User: The target is a carboxymuconolactone decarboxylase family protein from Actinomycetota.

Target sequence: MTAIRPLDFDQLDAGLRAAVSARYERLGYLGDFYRHLAHQPHALIAFDTFTEACKAALGPPLAETIALTVASALDNAYERHQHERLAVRYGLGREWVADVERLDPDAADTLLDDTQRAVQRFALSALDVQTTTSATRLDDVVRVSDEPTAAAVALLTGRFVAHALISRALRLQPAVPSIFEDGFDGS

Starting minibinder: MEMSEKLKEFLREEVSEYNLSPEEKERVEAEVIASFEAFTEVTGVEDEDFLKIYILRQIELALIY

Here is the predicted structure of the unmutated complex.
């Protein structure tokens, strides 16, 4: 029902089509984020490359802290469900995912470590555009880690915000259930 | 282009970080190799740092769905 019509596999730019062909053969479908944004194949490939460069600099626990924080705070079920499943496949655990999604980095009983907590505080503060506390929270991330890590945290936070805004505008629905709906444990 | 043995080792190491059955590991690796070879054939991309990042994304996509 959006004016940006989703493209089918055969309509994709050749490079993008090649990238997704094996997965499409297995599933019989493409992700809707891809289908709608494939009208800009180079920008979409750049978005993916940018995302993975930031995640590689952070490693899975910090990347998933950001992903789940932003997706939960902005009600982006499309990515929240996907990243819940990815986190469990990494072995981070369902209880850790629940703690990230609680959005309470100061809880006394949280499973998040000190760096994950600082990163979540930054991500939450960045979403509150009415204040300037995000600068202080980013300084805190440098303090518990280093400048390259904090730069990747800032970049990746912005990336998940962009996906959430786009997904809302496109009215995307999650392609997979939440791990808390179907009991997915990574296997 | 064929994925080099160096990049195949990288792929295997990265997939091993996930809690996957042997059957799932084989599926993910095959899917990523197929995607890589099709993509590099069409685009001509040869930059190893870019291709490692590409492999990481393809692993994730193979696991999300």
């Amino acid at each position: 029902m959006t004016a940006i019509r989703p493209l089918d596999f055969d309509q994709l730019d050749a490079g993008l089509r090649a990238a997704v062909s094996a997965r499409y053969e297995r599933l019989g479908y493409l992700g809707d984020f891809y289908r709608h944004l494939a009208h800009q194949p180079h920008a979409l490939i750049a978005f993916d490359t940018f995302t993975e460069a930031c995640k590689a600099a952070l490693g899975p626990p910090l990347a998933e802290t950001i992903a789940l924080t932003v997706a939960s705070a902005l009600d982006n079920a499309y990515e929240r469900h996907q990243h819940e499943r990815l986190a469990v496949r990494y072995g981070l655990g369902r209880e850790w995912v629940a703690d990230v999604e609680r959005l309470d980095p100061d809880a006394a009983d949280t499973l998040l470590d000190d760096t994950q907590r600082a990163v979540q505080r930054f991500a939450l503060s960045a979403l509150d555009v009415q204040t300037t506390t995000s600068a202080t929270r980013l300084d805190d991330v440098v303090r518990v880690s280093d400048e390259p890590t904090a730069a990747a945290v800032a970049l990746l936070t912005g990336r998940f915000v962009a996906h959430a805004l786009i997904s809302r505008a496109l009215r995307l629905q999650p392609a997979v259930p939440s791990i808390f709906e179907d009991g997915f444990d990574g296997s | 282009m064929e994925m080099s043995e160096k990049l195949k080792e990288f792929l295997r190491e990265e997939v091993s970080e996930y809690n996957l059955s042997p059957e799932e590991k084989e599926r993910v690796e095959a899917e990523v190799i197929a995607s890589f070879e099709a993509f590099t054939e069409v685009t001509g991309v040869e930059d190893e740092d870019f291709l490692k990042i590409y492999i990481l994304r393809q692993i994730e996509l193979a696991l999300i769905y």

Model: Every structure and binding outcome discussed here is a computational prediction, not a measurement.

User: What happens with E31M and V42Y in the binder's second helix, plus A62G in its third?

Model: This ranks far lower than the starting design, which remains the parent. Originally, E31 forms a salt bridge with target R26, V42 rests on target A14 and A18, and the A62 backbone hydrogen-bonds to R26. The variant has no reliable predicted placement, and no single replacement can be blamed.

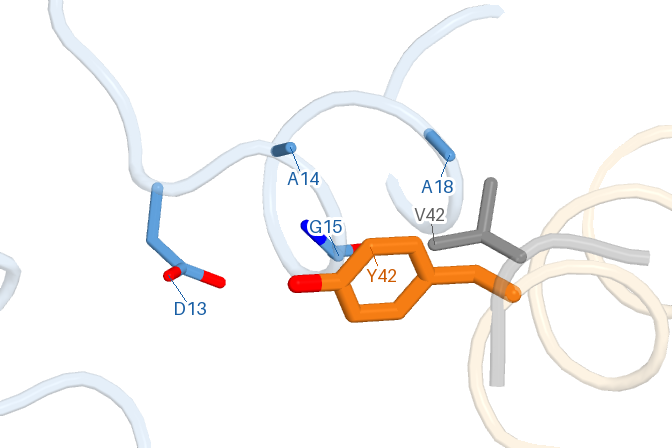
V42Y near target A14 and A18, with the old side chain gray, the new one orange and target residues blue. These views use one predicted model apiece and draw its polar contacts as dashes; the description keeps to bonds found in a majority of the models.

User: And E31D alone?

Model: It ranks much lower. Besides pairing with target R26, E31 lies against target A22 and R23. Aspartate keeps the charge but is one carbon shorter, so reach probably matters, though the variant's position is uncertain.

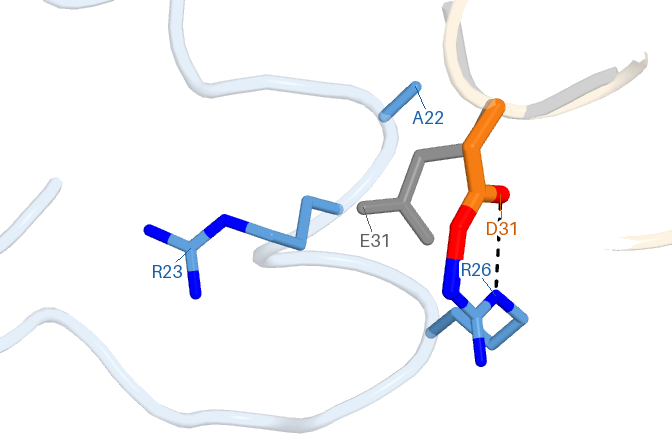
E31D beside target A22, R23 and R26.

User: How does F39M, in the second helix, fare?

Model: It ranks lower, without a dependable pose. The F39 ring covers target G15, where the lack of a side chain exposes the backbone. Flexible methionine may cover that surface less well.

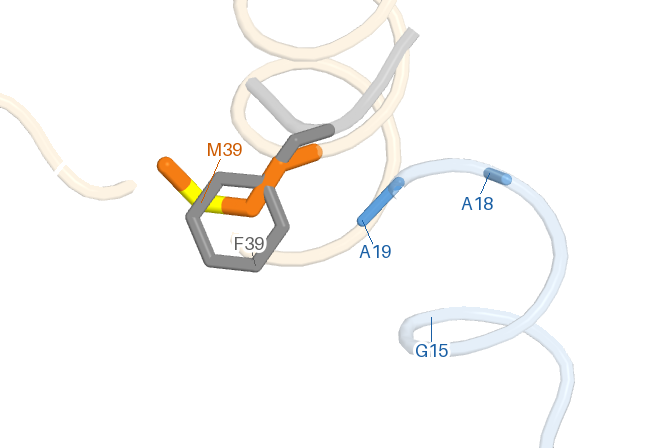
F39M with target G15, A18 and A19.

User: What about A38M, next door?

Model: That also ranks below the parent. Binder A38 sits against target A18, and such a close fit may leave little room for methionine, whose own contacts cannot be trusted.

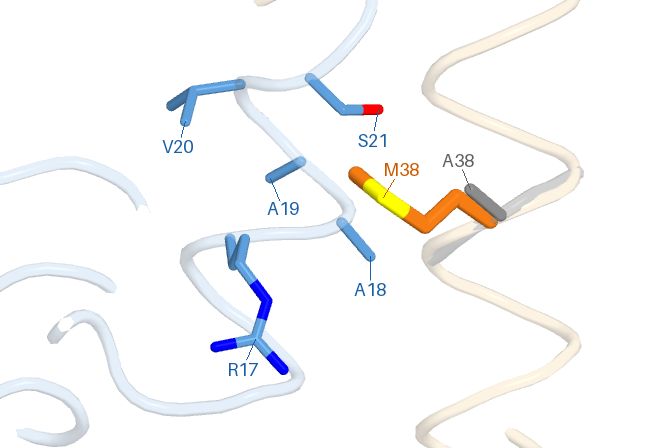
A38M overlaid on the parent's pose, near target R17, A18 and S21.

User: What does L20Y do in the loop after the first helix?

Model: The design ranks lower. L20 only grazes target R89, and the variant is not placed with confidence, so the contacts do not explain the loss.

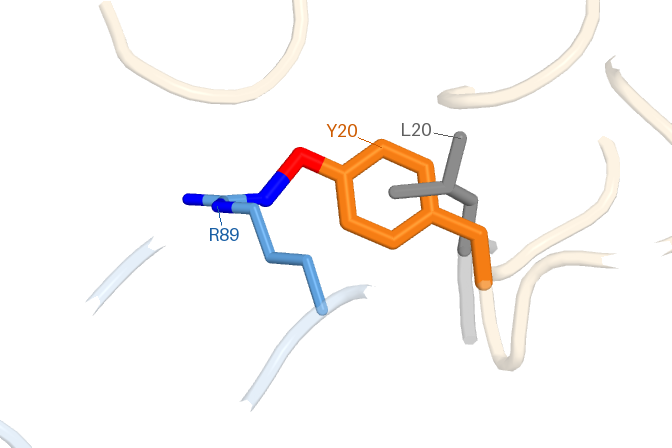
L20Y next to target R89.

User: Suppose one step combines Y18R in that loop, R27A in the second helix and Y65A at the C-terminus.

Model: The combination ranks lower, with no clear pose. In the parent, Y18 touches target R89 and hydrogen-bonds to Y90, while Y65 nestles against target L27, Y29 and G31 and hydrogen-bonds to Y78 and Q82. Losing both rings may outweigh any relief from removing binder R27 beside the similarly charged target R26.

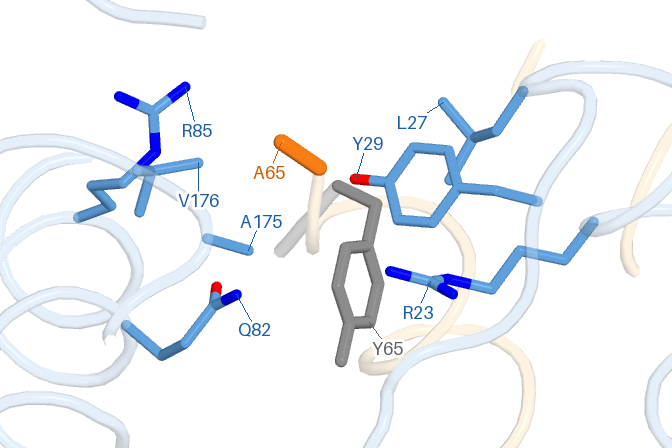
Y65A among target L27, Y29 and Q82.

User: And R57K, Q58D and L63Y, all in the third helix?

Model: Together they rank lower. R57 forms salt bridges with target D48 and E52, Q58 skims target A19 and R23, and L63 meets target R89 through packing and a backbone hydrogen bond. The new arrangement is uncertain, and the effects cannot be separated.

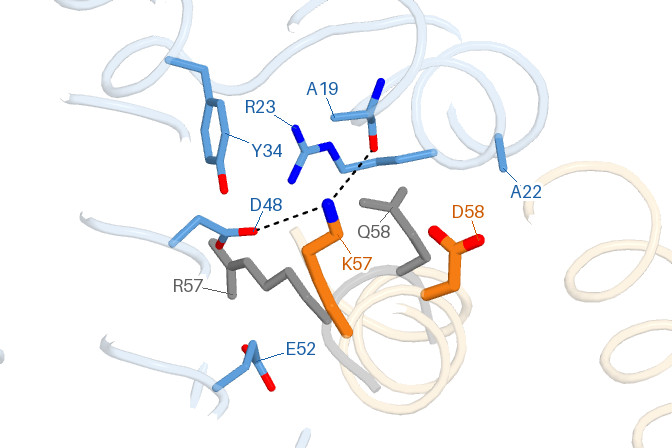
R57K and Q58D with target A19, R23, D48 and E52.

User: Back in the second helix, what about F39A?

Model: It ranks far lower, a bigger drop than with methionine. Neither variant has a trustworthy pose, but the order suggests that the surface at target G15 favors broad coverage, which alanine cannot supply.

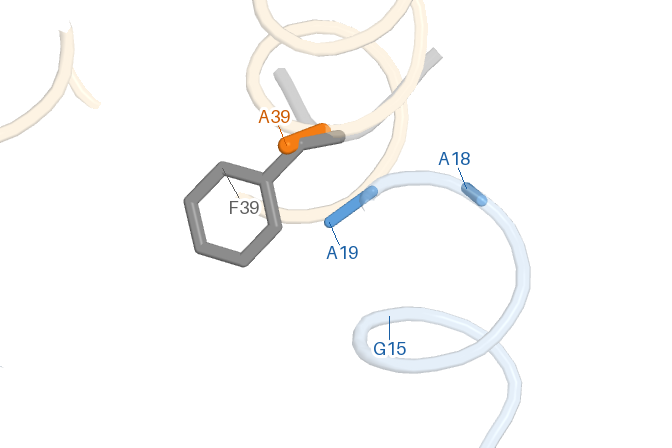
F39A opposite target G15, A18 and A19.

User: What comes of E17A in the first helix, with R57M and L61M in the third?

Model: This design ranks higher and becomes the parent. M57 gives up the salt bridges to target D48 and E52 but still lies against both, and it removes a positive charge near target R159, which may help. M61 keeps the contacts with target R23 and Y34, and binder position 17 still hardly reaches target Y90. Binder Q58 gains a hydrogen bond to the target A19 backbone. No replacement can be credited alone.

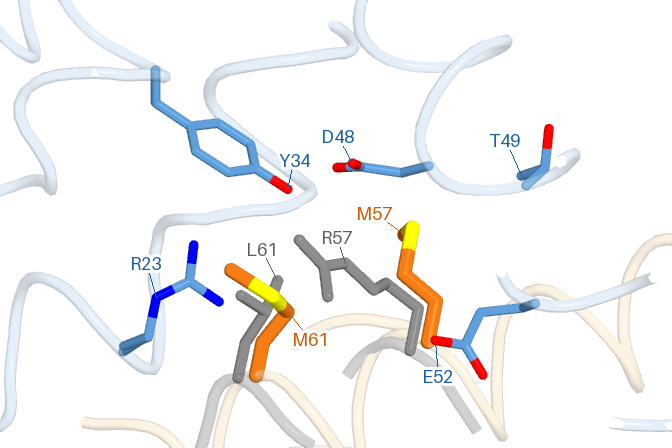
R57M and L61M with target R23, Y34, D48 and E52.

User: How does E31F do on this parent?

Model: It ranks much lower and cannot be placed reliably. Phenylalanine can reproduce neither the salt bridge to target R26 nor the hydrogen bond E31 now makes to the target R23 backbone. Bulk seems a poor substitute for a well-positioned acid.

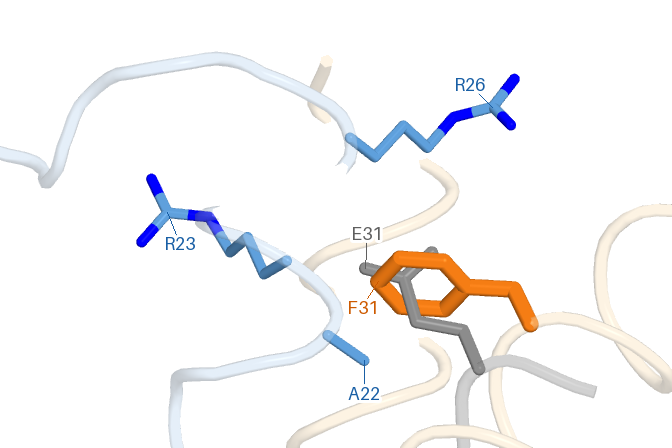
E31F near target A22, R23 and R26.

User: What about E60H in the third helix?

Model: Histidine ranks higher and is carried forward. E60 pairs with target K55 and touches L86, but also sits near the negative target E52. H60 hydrogen-bonds to K55 instead, and binder L56 now meets E52. A mostly neutral side chain plausibly keeps a polar link while easing repulsion.

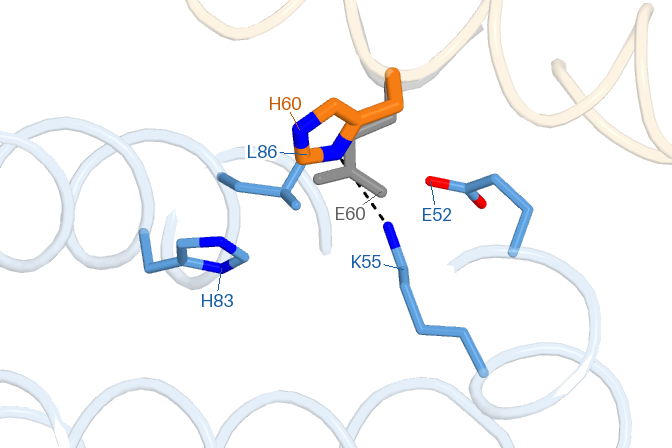
E60H with target E52, K55, H83 and L86.

User: And Y54W, in the same helix?

Model: The result ranks far lower. Both rings rest on target A19, so the contacts leave the drop unexplained. The larger indole might be harder to accommodate.

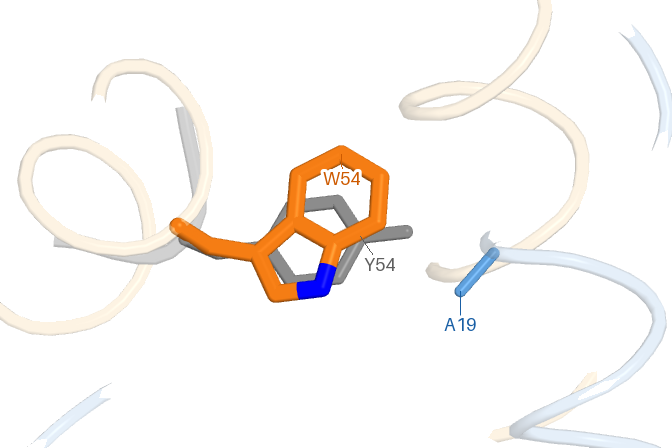
Y54W beside target A19.

User: What if M61L restores the original leucine?

Model: It ranks about level, and the parent keeps M61. Either side chain lies against target R23 and Y34, although with leucine, binder F39 loses a contact with target A19. This suggests that L61M contributes little to the earlier gain.

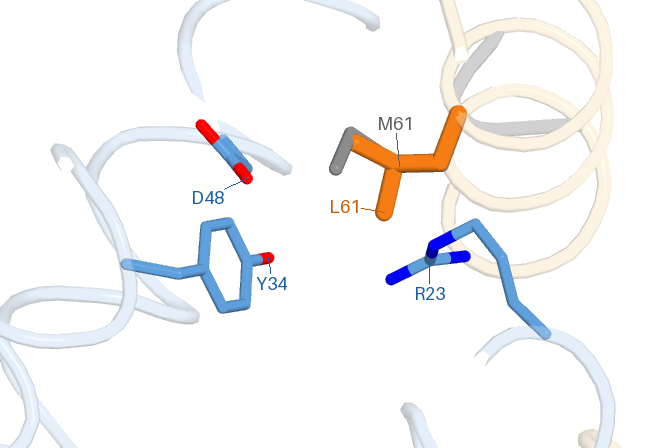
M61L with target R23, Y34 and D48.

User: How about E31K, together with L63A and I64A at the end of the third helix?

Model: That step ranks far lower, leaving no credible pose. Lysine puts a positive charge where E31 pairs with target R26. The alanines shorten L63, which touches target L86 and R89, and I64, which touches target Q82. Repulsion and lost packing could both contribute.

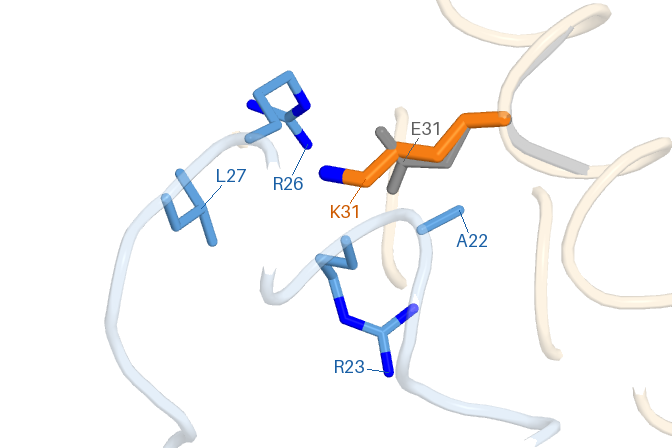
E31K overlaid on the parent's pose, near target A22, R23 and R26.

User: What does A62H do in the third helix?

Model: It ranks lower. A62 only brushes target R26 in this parent, whereas H62 makes a backbone hydrogen bond to it and touches target A22. Binder Y65 also gains backbone hydrogen bonds. However, binder E24 loses its salt bridge to target R89, and binder E31 and A38 lose their packing against target R23 and A18, respectively. The added bulk may help locally while displacing the second helix.

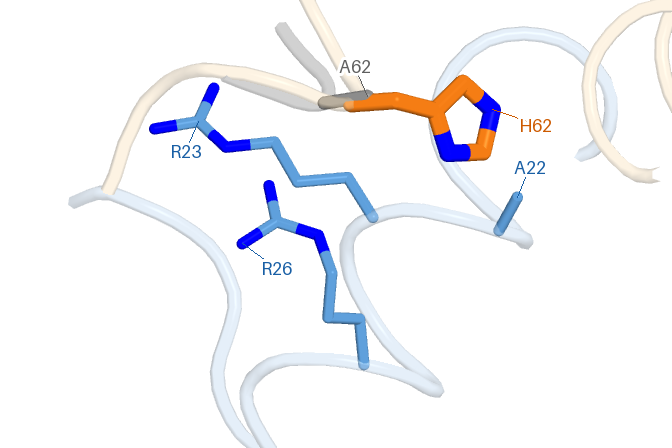
A62H beside target A22, R23 and R26.

User: And I53L, earlier in the third helix?

Model: This ranks far higher and gives a new parent. Leucine touches the same target residues as isoleucine, T49, E52 and A53, while binder F50 gains a contact with target I45. Moving the branch away from the backbone may improve the fit, and leucine generally suits helices better, though the contacts alone hardly explain so large a gain.

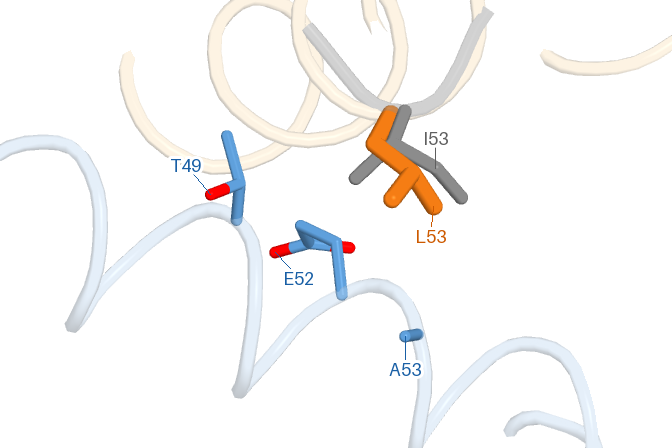
I53L against target T49, E52 and A53.

User: What about A17L in the first helix?

Model: The ranking is essentially unchanged, so A17 stays. Both residues scarcely reach target Y90, consistent with a position at the edge of the interface.

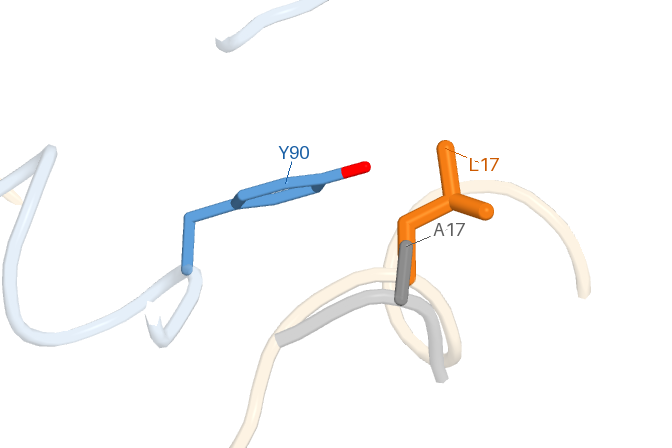
A17L near target Y90.

User: What happens when E31D, F39L and L53H are combined?

Model: They rank far lower, with an uncertain pose. This shortens the acid facing target R26, removes the ring over target G15, A19 and I45, and puts a polar ring where leucine meets target T49, E52 and A53. E31D is already damaging alone, so the cost of the other two is unknown.

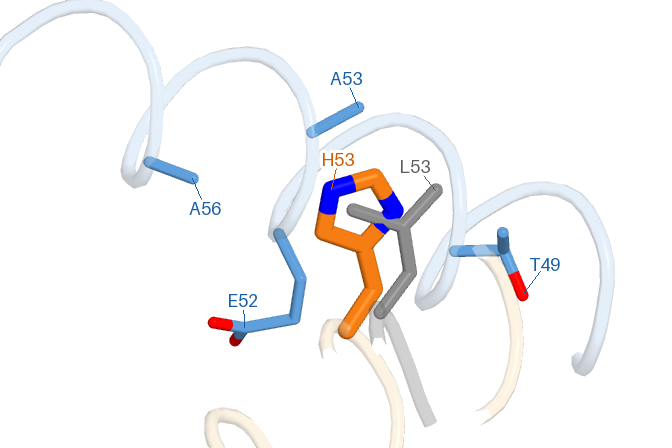
L53H with target T49, E52, A53 and A56.

User: Which design comes out best overall?

Model: The one carrying E17A, I53L, R57M, E60H and L61M. It ranks far higher than the start, and its interface is predicted with confidence.

Final sequence: MEMSEKLKEFLREEVSAYNLSPEEKERVEAEVIASFEAFTEVTGVEDEDFLKLYILMQIHMALIY

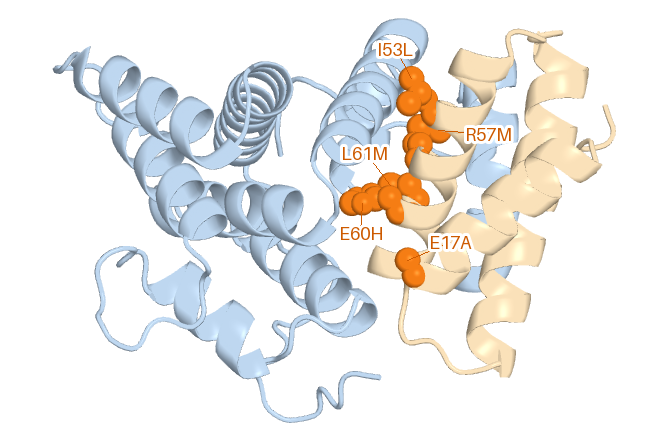
The final complex, with the target pale blue, the binder pale orange and side chains that differ from the start as orange spheres.

User: So what does this target want from a binder?

Model: On the binder's second helix, the predictions favor glutamate at 31 to reach target R26, a small residue at 38 against target A18, and phenylalanine at 39 over target G15, A19 and I45.

On the third helix, they favor leucine at 53 against target T49, E52 and A53, tyrosine over tryptophan at 54, and histidine at 60 facing target K55. Methionine at 57 fits beside target D48, though it is never tested alone, and either methionine or leucine serves at 61.

Binder Y18, L63, I64 and Y65 add aromatic and aliphatic packing around target L27, Y29, Q82, L86, R89 and Y90, but the case for keeping them rests on combined replacements.

The predictions disfavor shortening or removing the acid at 31, giving up the ring at 39, and adding bulk at 20, 38, 54 or 62.